Reshaping a nanobody interface against an antitoxin component

The target was a protein described as the antitoxin component of a toxin-antitoxin system, possibly a single domain of it. Its binding site was a mostly helical surface with a mix of hydrophobic, polar and charged side chains.

Target sequence: MNDIVINKIQSIQRCIERARQEYRSDPDGFAVNHTLQDAAVLNVLRACEQAIDLANHVIHTYKMGIPTASTESFDLLLAKHVIDVALSEKLKQMVHFRNIVIHQYQRMDIEIVTSVIVSGLDDLVQFGDRVKEFIGER

Starting binder, a nanobody of 118 residues: QVQLVESGGGLVQPGGSLRLSCAASGFTVSYYFMIWVRQAPGKGPEWIAYINNNAAINRDDSTKGRFTISRDNAKNTLYLQMTSLKPEDTALYYCARFDFAENSLAYRGPGTQVTVSS

Co-folded model of the target and the binder:
């Protein structure tokens, strides 16, 4: 149970670090290097998936409801004060980003993809921290 | 209701400066990717600058560093500081909220006209 939460948080962190390492290997060439883009985006996708899995694990474990969509999972966590409204809205944006990326990230402006890799993923780290705080209070 | 209202445009001489404002209501600008876009007659929309939800700032190289985006979270307002204006900067300028659900600039203001002419 706690091992599942810790493993998901660690997986999120590893995927973020890998995505950023791919970008940092050639920041000036990232916009035209499709191999680096594919590798970075795969790790962003995996980080988002692990965050959704973490949210649903907490919802199930603490009987917070039954979400009908991944964005609803964060509404349930907000209602139970696991996360605040600012983080909930940011995490919903990341779920929408993941839904686009699953099909083909080239449909999205590369500057937006780069911004997600560089700084947008910090929301997932914050989510992991809030889950740890919530479980620690129980 | 999401609303964006731009202001600060007008007629300015080449070499001049303007600061555009984008007042937002119905949402918190710091939670979203916000973008300044311009559209000159006969041209497609051009992304000038954006500021992401974690305050990282990217600028389009087409302005050669003459334009700076910023945000005042207390006023829920975006700014575009424009300097060294050229006749080619003449366009309708609007701010927009990027919507990941639509992969588009689904929410935008009516814009403010900037005209650079002697």
């Amino acid at each position: 149970m706690n091992d599942i939460v810790i493993n998901k948080i660690q997986s999120i962190q590893r995927c973020i670090e890998r995505a950023r390492q791919e970008y940092r290997s050639d920041p000036d060439g990232f916009a035209v290097n499709h191999t680096l883009q594919d590798a970075a985006v795969l790790n962003v996708l995996r980080a988002c998936e692990q965050a959704i899995d973490l949210a649903n694990h907490v919802i199930h474990t603490y009987k917070m409801g039954i979400p009908t969509a991944s964005t609803e999972s964060f509404d349930l966590l907000l209602a139970k004060h696991v996360i605040d409204v600012a983080l909930s809205e940011k995490l919903k944006q990341m779920v929408h980003f993941r839904n686009i990326v699953i099909h083909q990230y080239q449909r999205m402006d590369i500057e937006i993809v780069t911004s997600v890799i560089v700084s947008g993923l910090d929301d997932l780290v914050q989510f992991g921290d809030r889950v740890k705080e919530f479980i620690g209070e129980r | 209701q999401v609303q964006l209202v731009e202001s600060g445009g007008g007629l300015v001489q080449p070499g001049g400066s303007l600061r555009l404002s984008c007042a937002a209501s119905g949402f918190t600008v710091s939670y979203y990717f916000m973008i300044w876009v311009r559209q000159a007659p006969g041209k497609g929309p051009e992304w000038i600058a954006y500021i992401n939800n974690n305050a990282a700032i990217n600028r389009d190289d087409s302005t050669k560093g003459r334009f700076t985006i910023s945000r005042d979270n207390a006023k829920n307002t975006l700014y575009l500081q424009m300097t060294s204006l050229k006749p080619e900067d003449t366009a309708l300028y609007y701010c927009a909220r990027f919507d990941f659900a639509e992969n588009s600039l689904a929410y935008r203001g009516p814009g403010t006209q900037v005209t650079v002419s002697s």

All structures and binding changes described here were computed, and none was observed in an experiment. Residues are numbered sequentially along each chain, without an antibody numbering scheme.

The site lay between V85 and D123 of the target, and all three of the nanobody's binding loops, the CDRs, reached it. In CDR1, Y31 rested on target A86 and E89, Y32 on target Q93, and F33 on target I112 and S115. In CDR2, Y50, N52, N53 and N54 made hydrogen bonds along target E111, S115, S119 and D123. In CDR3, F98, F100, A101 and N103 covered the area around target H96, F97, I100, M108 and I112. Each round tested one mutation on the running best, which at first was the starting design.

In round 1, grafting A101D onto the running best loosened its predicted grip on the target. The small CDR3 alanine had rested against target H96. With a charged aspartate there, the binder could not be placed reliably, so no new contacts were available to explain the loss. Alanine stayed.

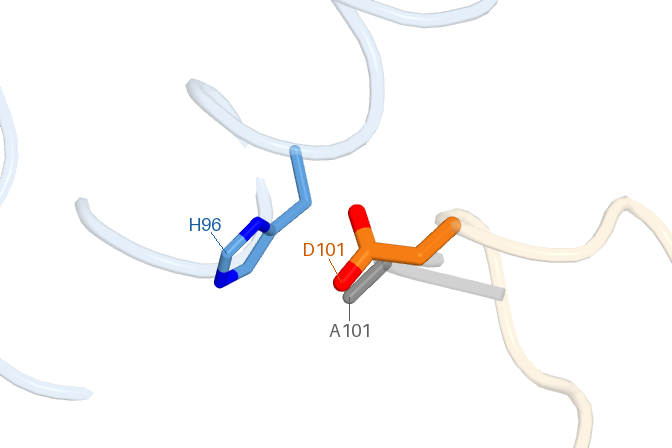
A101D beside target H96, with the old side chain in gray, the new one in orange and target residues in blue. In every panel, a dashed line is a polar contact in that particular model; some don't hold up in repeat predictions, and the text doesn't count them.

Round 2 tried A101E on the target: a probable impairment of predicted binding. Glutamate carries the same charge as aspartate on a longer arm. The alanine's contact with target H96 again gave way to an uncertain binding arrangement, leaving the cause open, and the mutation was dropped.

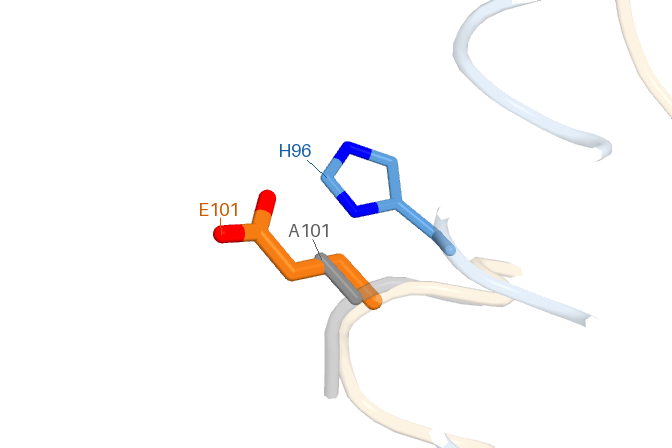
A101E shown with target H96.

Carrying Y31H in round 3, the binder was impaired in predicted binding relative to the running best. The CDR1 tyrosine had lain across target A86 and E89. Histidine's smaller, more polar ring may cover that helical surface less well, though the variant's position was too uncertain to confirm this. Tyrosine was kept.

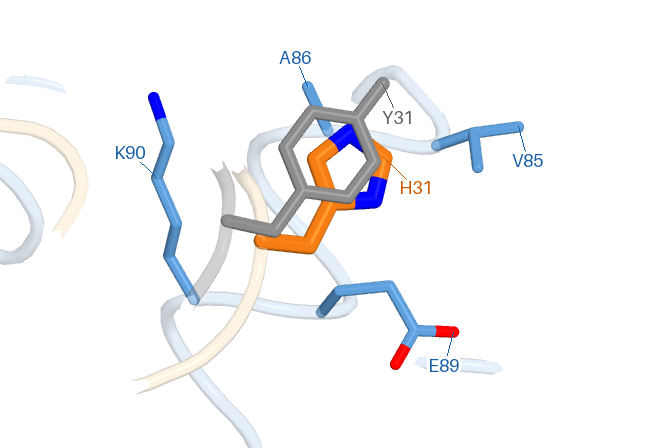
Y31H with target V85, A86, E89 and K90.

The N103Y variant of round 4 showed poorer computed binding. The CDR3 asparagine had done two jobs, touching target I100 and hydrogen bonding to the backbone of target R107. A bulky ring plausibly cannot reproduce the geometry of that short amide, but no dependable complex emerged to show it. Asparagine remained.

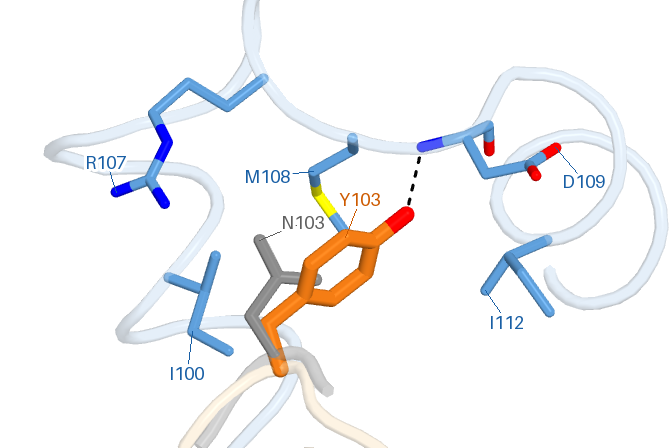
N103Y among target I100, R107, M108, D109 and I112.

In round 5 the binder was modified through N53H, and its predicted affinity held about steady. The CDR2 asparagine had hydrogen bonded to target D123. Histidine kept that bond, leaned on target K90 and bonded to it through its own backbone, while binder N54 gained a bond to target D123. Extra polar contacts may bring little net benefit because they replace bonds to water. The running best did not change.

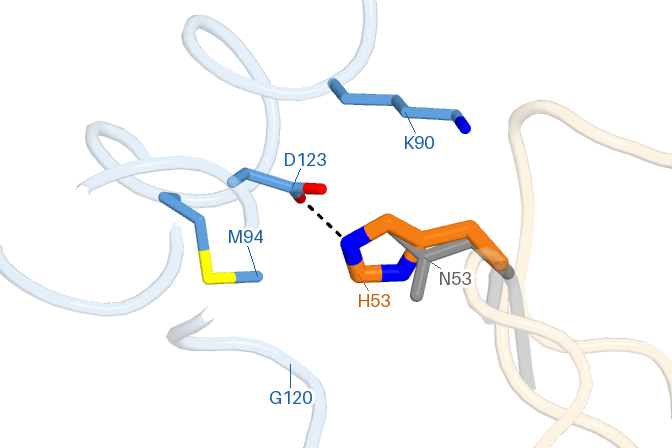
N53H with target K90, M94, G120 and D123.

Taken alone, N103F in round 6 was predicted to bind less tightly than the running best. Phenylalanine has no polar side-chain group to offer the backbone of target R107, the asparagine's partner. That is a possible cause, although the variant had no trustworthy placement. It was set aside.

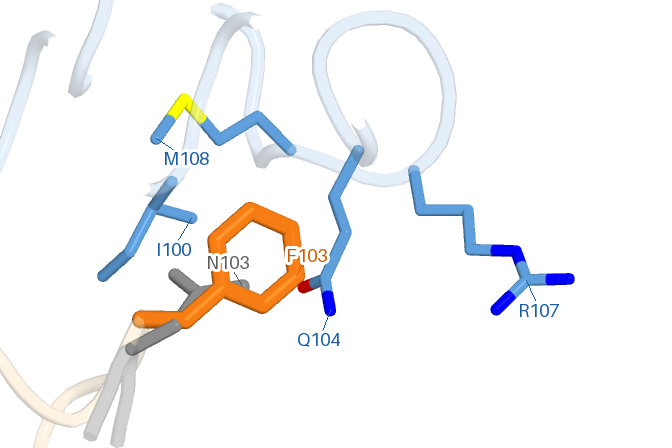
N103F near target I100, Q104, R107 and M108.

Grafting Y50L onto the running best in round 7 greatly improved its predicted grip. The CDR2 tyrosine had pressed against target E111 and hydrogen bonded to its backbone. Leucine gave up both contacts and met target I112 instead. Elsewhere, binder F33 reached target V116, framework residue W47 of the binder reached target E111, and binder F100 reached target M94. A smaller aliphatic side chain may have let the whole face settle more closely onto the target, outweighing the lost bond. Y50L was carried forward.

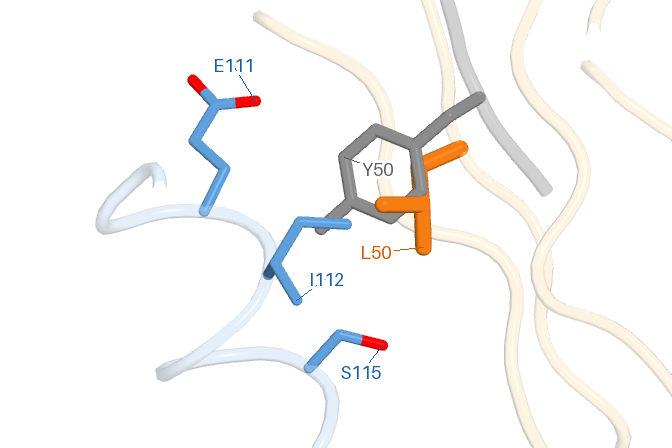
Y50L beside target E111, I112 and S115.

Round 8 put Y31E to the test: a probable impairment, by prediction. Glutamate kept the tyrosine's contact with target A86 but exchanged target E89 for K90, and binder L50 picked up target S115. A nearby lysine might seem to invite an acid, but losing the ring and bringing a negative charge near target E89 may have cost more. The mutation was not kept.

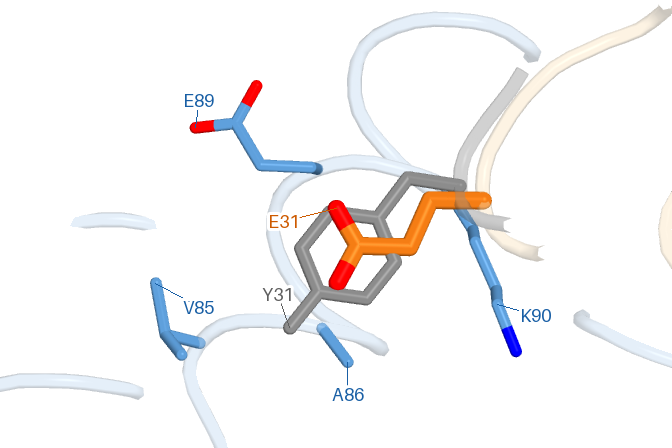
Y31E with target V85, A86, E89 and K90.

Carrying F98P in round 9, the binder was severely impaired in modelled binding. In the running best, this CDR3 phenylalanine lay against the hydrophobic target residues M108 and I112. Proline removes the aromatic ring and restricts the backbone, so it could have disturbed both packing and loop shape. Without a reliable complex, the two could not be told apart. Phenylalanine stayed.

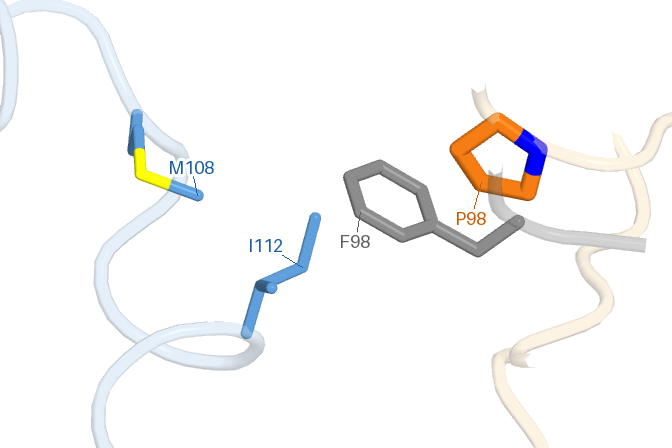
F98P next to target M108 and I112.

The F98Y variant of round 10 showed poorer predicted binding. Tyrosine touched target M108 and I112 just as phenylalanine had, so the contacts alone did not explain the decline. Its added hydroxyl may have been costly to bury in nonpolar surroundings. The variant was discarded.

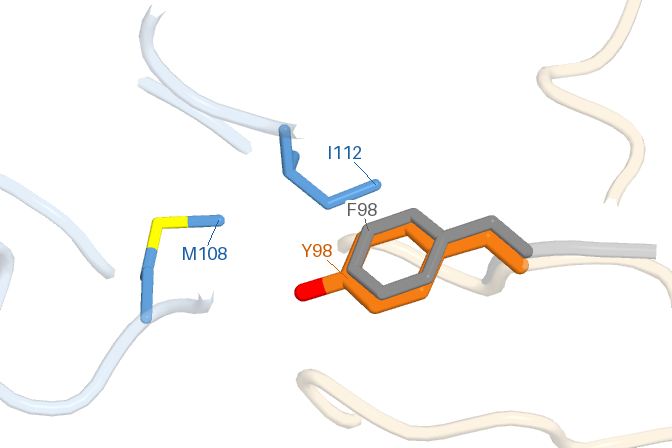
F98Y next to target M108 and I112.

In round 11 the binder, now containing L50, was modified through A101E, and its computed affinity held roughly steady. Glutamate rested on target H96 as alanine had, and the backbone of binder Y31 gained a hydrogen bond to target Q93. The same mutation had been unfavorable in the starting design, a reminder that an outcome can depend on the rest of the sequence. With no clear gain, alanine was retained.

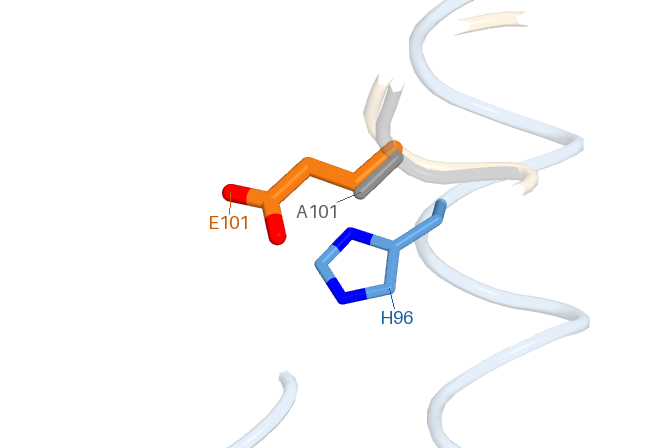
A101E alongside target H96.

Taken alone, N103Y in round 12 was expected to bind far less tightly than the running best. Tyrosine preserved the asparagine's contacts with target I100 and M108, but its hydrogen bond went to the backbone of target D109 instead of R107. Binder F100 lost target M94 and M108, and binder R59 lost target E111. Making room for the ring appears to have disturbed packing elsewhere, and the mutation was rejected.

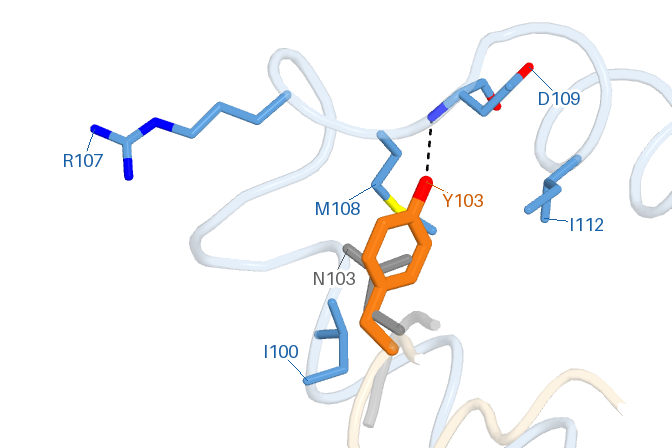
N103Y with target I100, R107, M108, D109 and I112.

Grafting Y31D onto the running best in round 13 loosened its modelled grip. The short aspartate touched target A86 but no longer E89. Binder L50 gained target S115 and the backbone of binder F100 bonded to target Q93, while binder R59 lost target E111. As with glutamate, an acid seemed a poor substitute for a broad ring beside target E89, so tyrosine stayed.

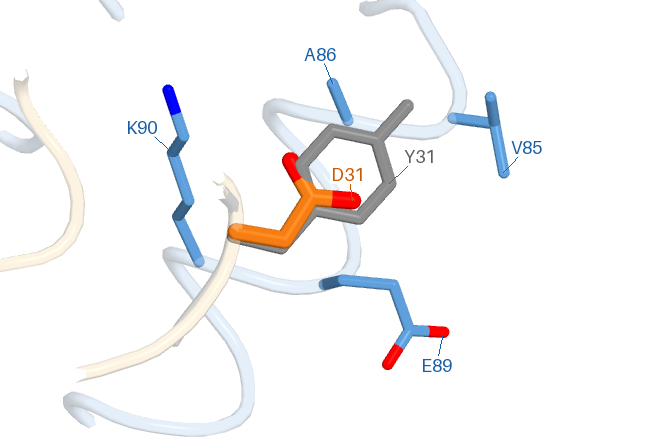
Y31D near target V85, A86, E89 and K90.

Round 14 tried Y31P on the target: a probable impairment of computed binding. Proline held on to target E89 but lost A86. Binder Y32 gained contact with target E89, binder N53 switched its hydrogen bond from target D123 to K90, and binder R59 lost target E111. Since an uncharged replacement also fell short, the likely common factor at this position was the loss of tyrosine's large packing surface. Proline was not adopted.

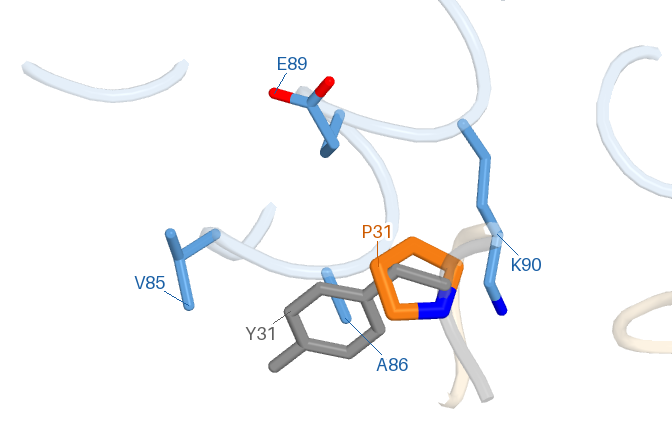
Y31P alongside target V85, A86, E89 and K90.

Carrying F100E in round 15, the binder was greatly impaired in predicted binding. This CDR3 phenylalanine had nestled among target Q93, M94, H96, F97, M108, I112 and V116. The variant could not be positioned with confidence, but a charged carboxylate would be expected to fare badly when taken out of water into such a largely hydrophobic pocket. Phenylalanine was kept.

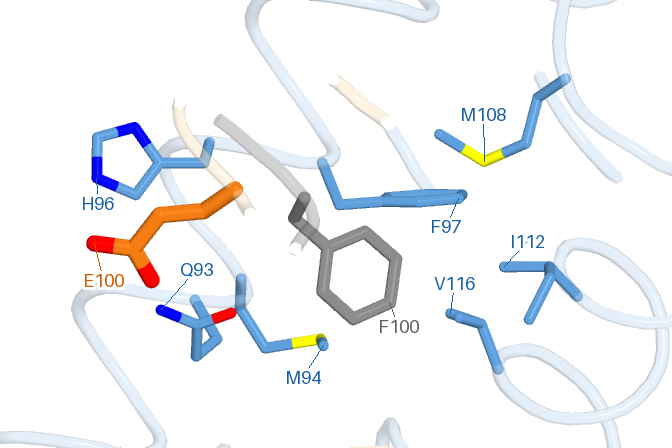
F100E laid onto the earlier design's pose, with target Q93, M94, H96, F97, M108, I112 and V116.

The N103F variant of round 16 showed much poorer predicted binding. Asparagine had touched target I100 and M108 and bonded to the backbone of target R107, whereas phenylalanine yielded no credible arrangement. Both aromatic replacements had now lost with and without L50, suggesting that this spot suits a compact polar side chain. The running best stood.

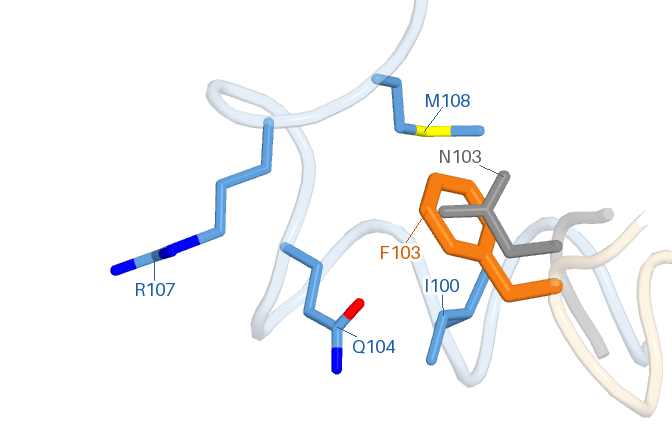
N103F among target I100, Q104, R107 and M108.

In round 17 the binder was modified through F33L, and its predicted affinity rose sharply. The CDR1 phenylalanine had touched target I112, S115 and V116, of which leucine kept only I112. Binder L50 gained target E111, and binder N52 settled against target S115 and now bonded to target S119 through its backbone instead of its side chain. Binder N53 lost its packing against target K90, and binder N54 its bond to the backbone of target S119. These exchanges did not readily explain so large a gain, although a smaller hydrophobic side chain may have relieved crowding against the helix. F33L joined Y50L in the running best.

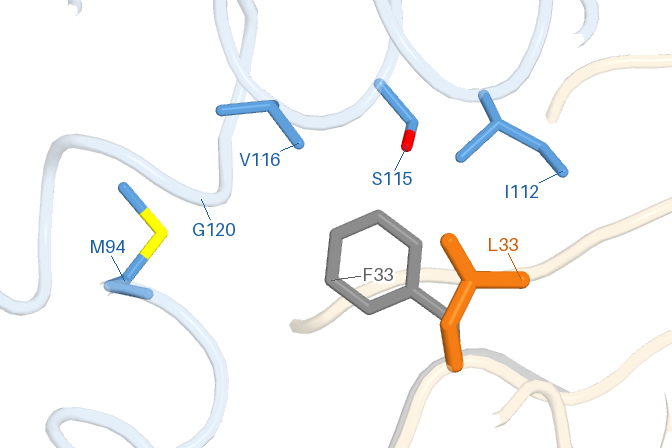
F33L with target M94, I112, S115, V116 and G120.

Added alone to the running best, N52Q in round 18 was predicted to tighten binding. Glutamine kept the asparagine's hydrogen bond to target S115 and its backbone bond to target S119, and also reached target G120. Binder W47 moved its hydrogen bond from target D109 to E111, binder L50 traded target I112 for S115, and binder I57 lost target E111. The extra methylene probably extended the side chain's reach while preserving its amide chemistry. N52Q was kept.

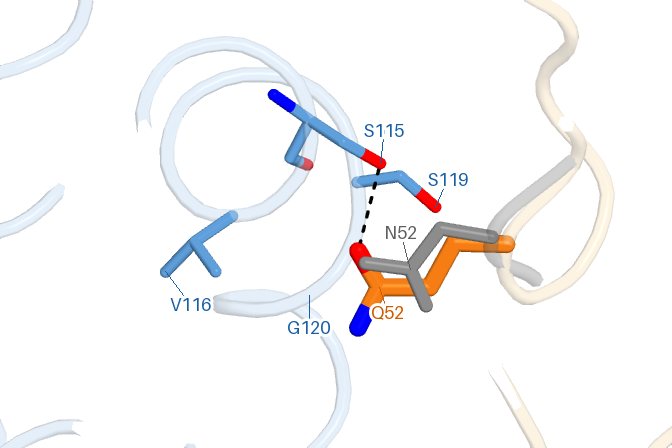
N52Q beside target S115, V116, S119 and G120.

The best design overall was F33L/Y50L/N52Q. Its predicted binding was far better than that of the start, and its interface was modelled with confidence.

Final sequence: QVQLVESGGGLVQPGGSLRLSCAASGFTVSYYLMIWVRQAPGKGPEWIALIQNNAAINRDDSTKGRFTISRDNAKNTLYLQMTSLKPEDTALYYCARFDFAENSLAYRGPGTQVTVSS

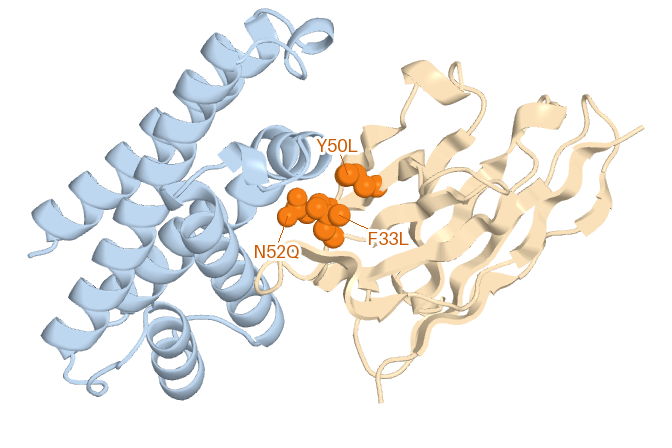
The whole final complex, with the target in pale blue, the binder in pale orange and the side chains of F33L/Y50L/N52Q as orange spheres.

The predictions favor a binder that covers the hydrophobic patch around target F97, M108, I112 and V116 with phenylalanines at binder positions 98 and 100. They disfavor glutamate at 100, and proline or even tyrosine at 98. At binder positions 33 and 50, facing the target helix that carries E111, I112 and S115, they strongly favor leucine over the original aromatic rings, which suggests that fit matters more than bulk there.

Around that core, the predictions favor glutamine at binder position 52 to meet target S115, S119 and G120. They favor asparagine at binder position 103, bonded to the backbone of target R107, and argue against aromatic rings in its place. Binder position 31 is best left as tyrosine over target A86 and E89, in preference to histidine, proline or an acid. Binder position 53 accepts asparagine or histidine, while alanine remains the safer choice at binder position 101, where acidic side chains were at best neutral for predicted binding.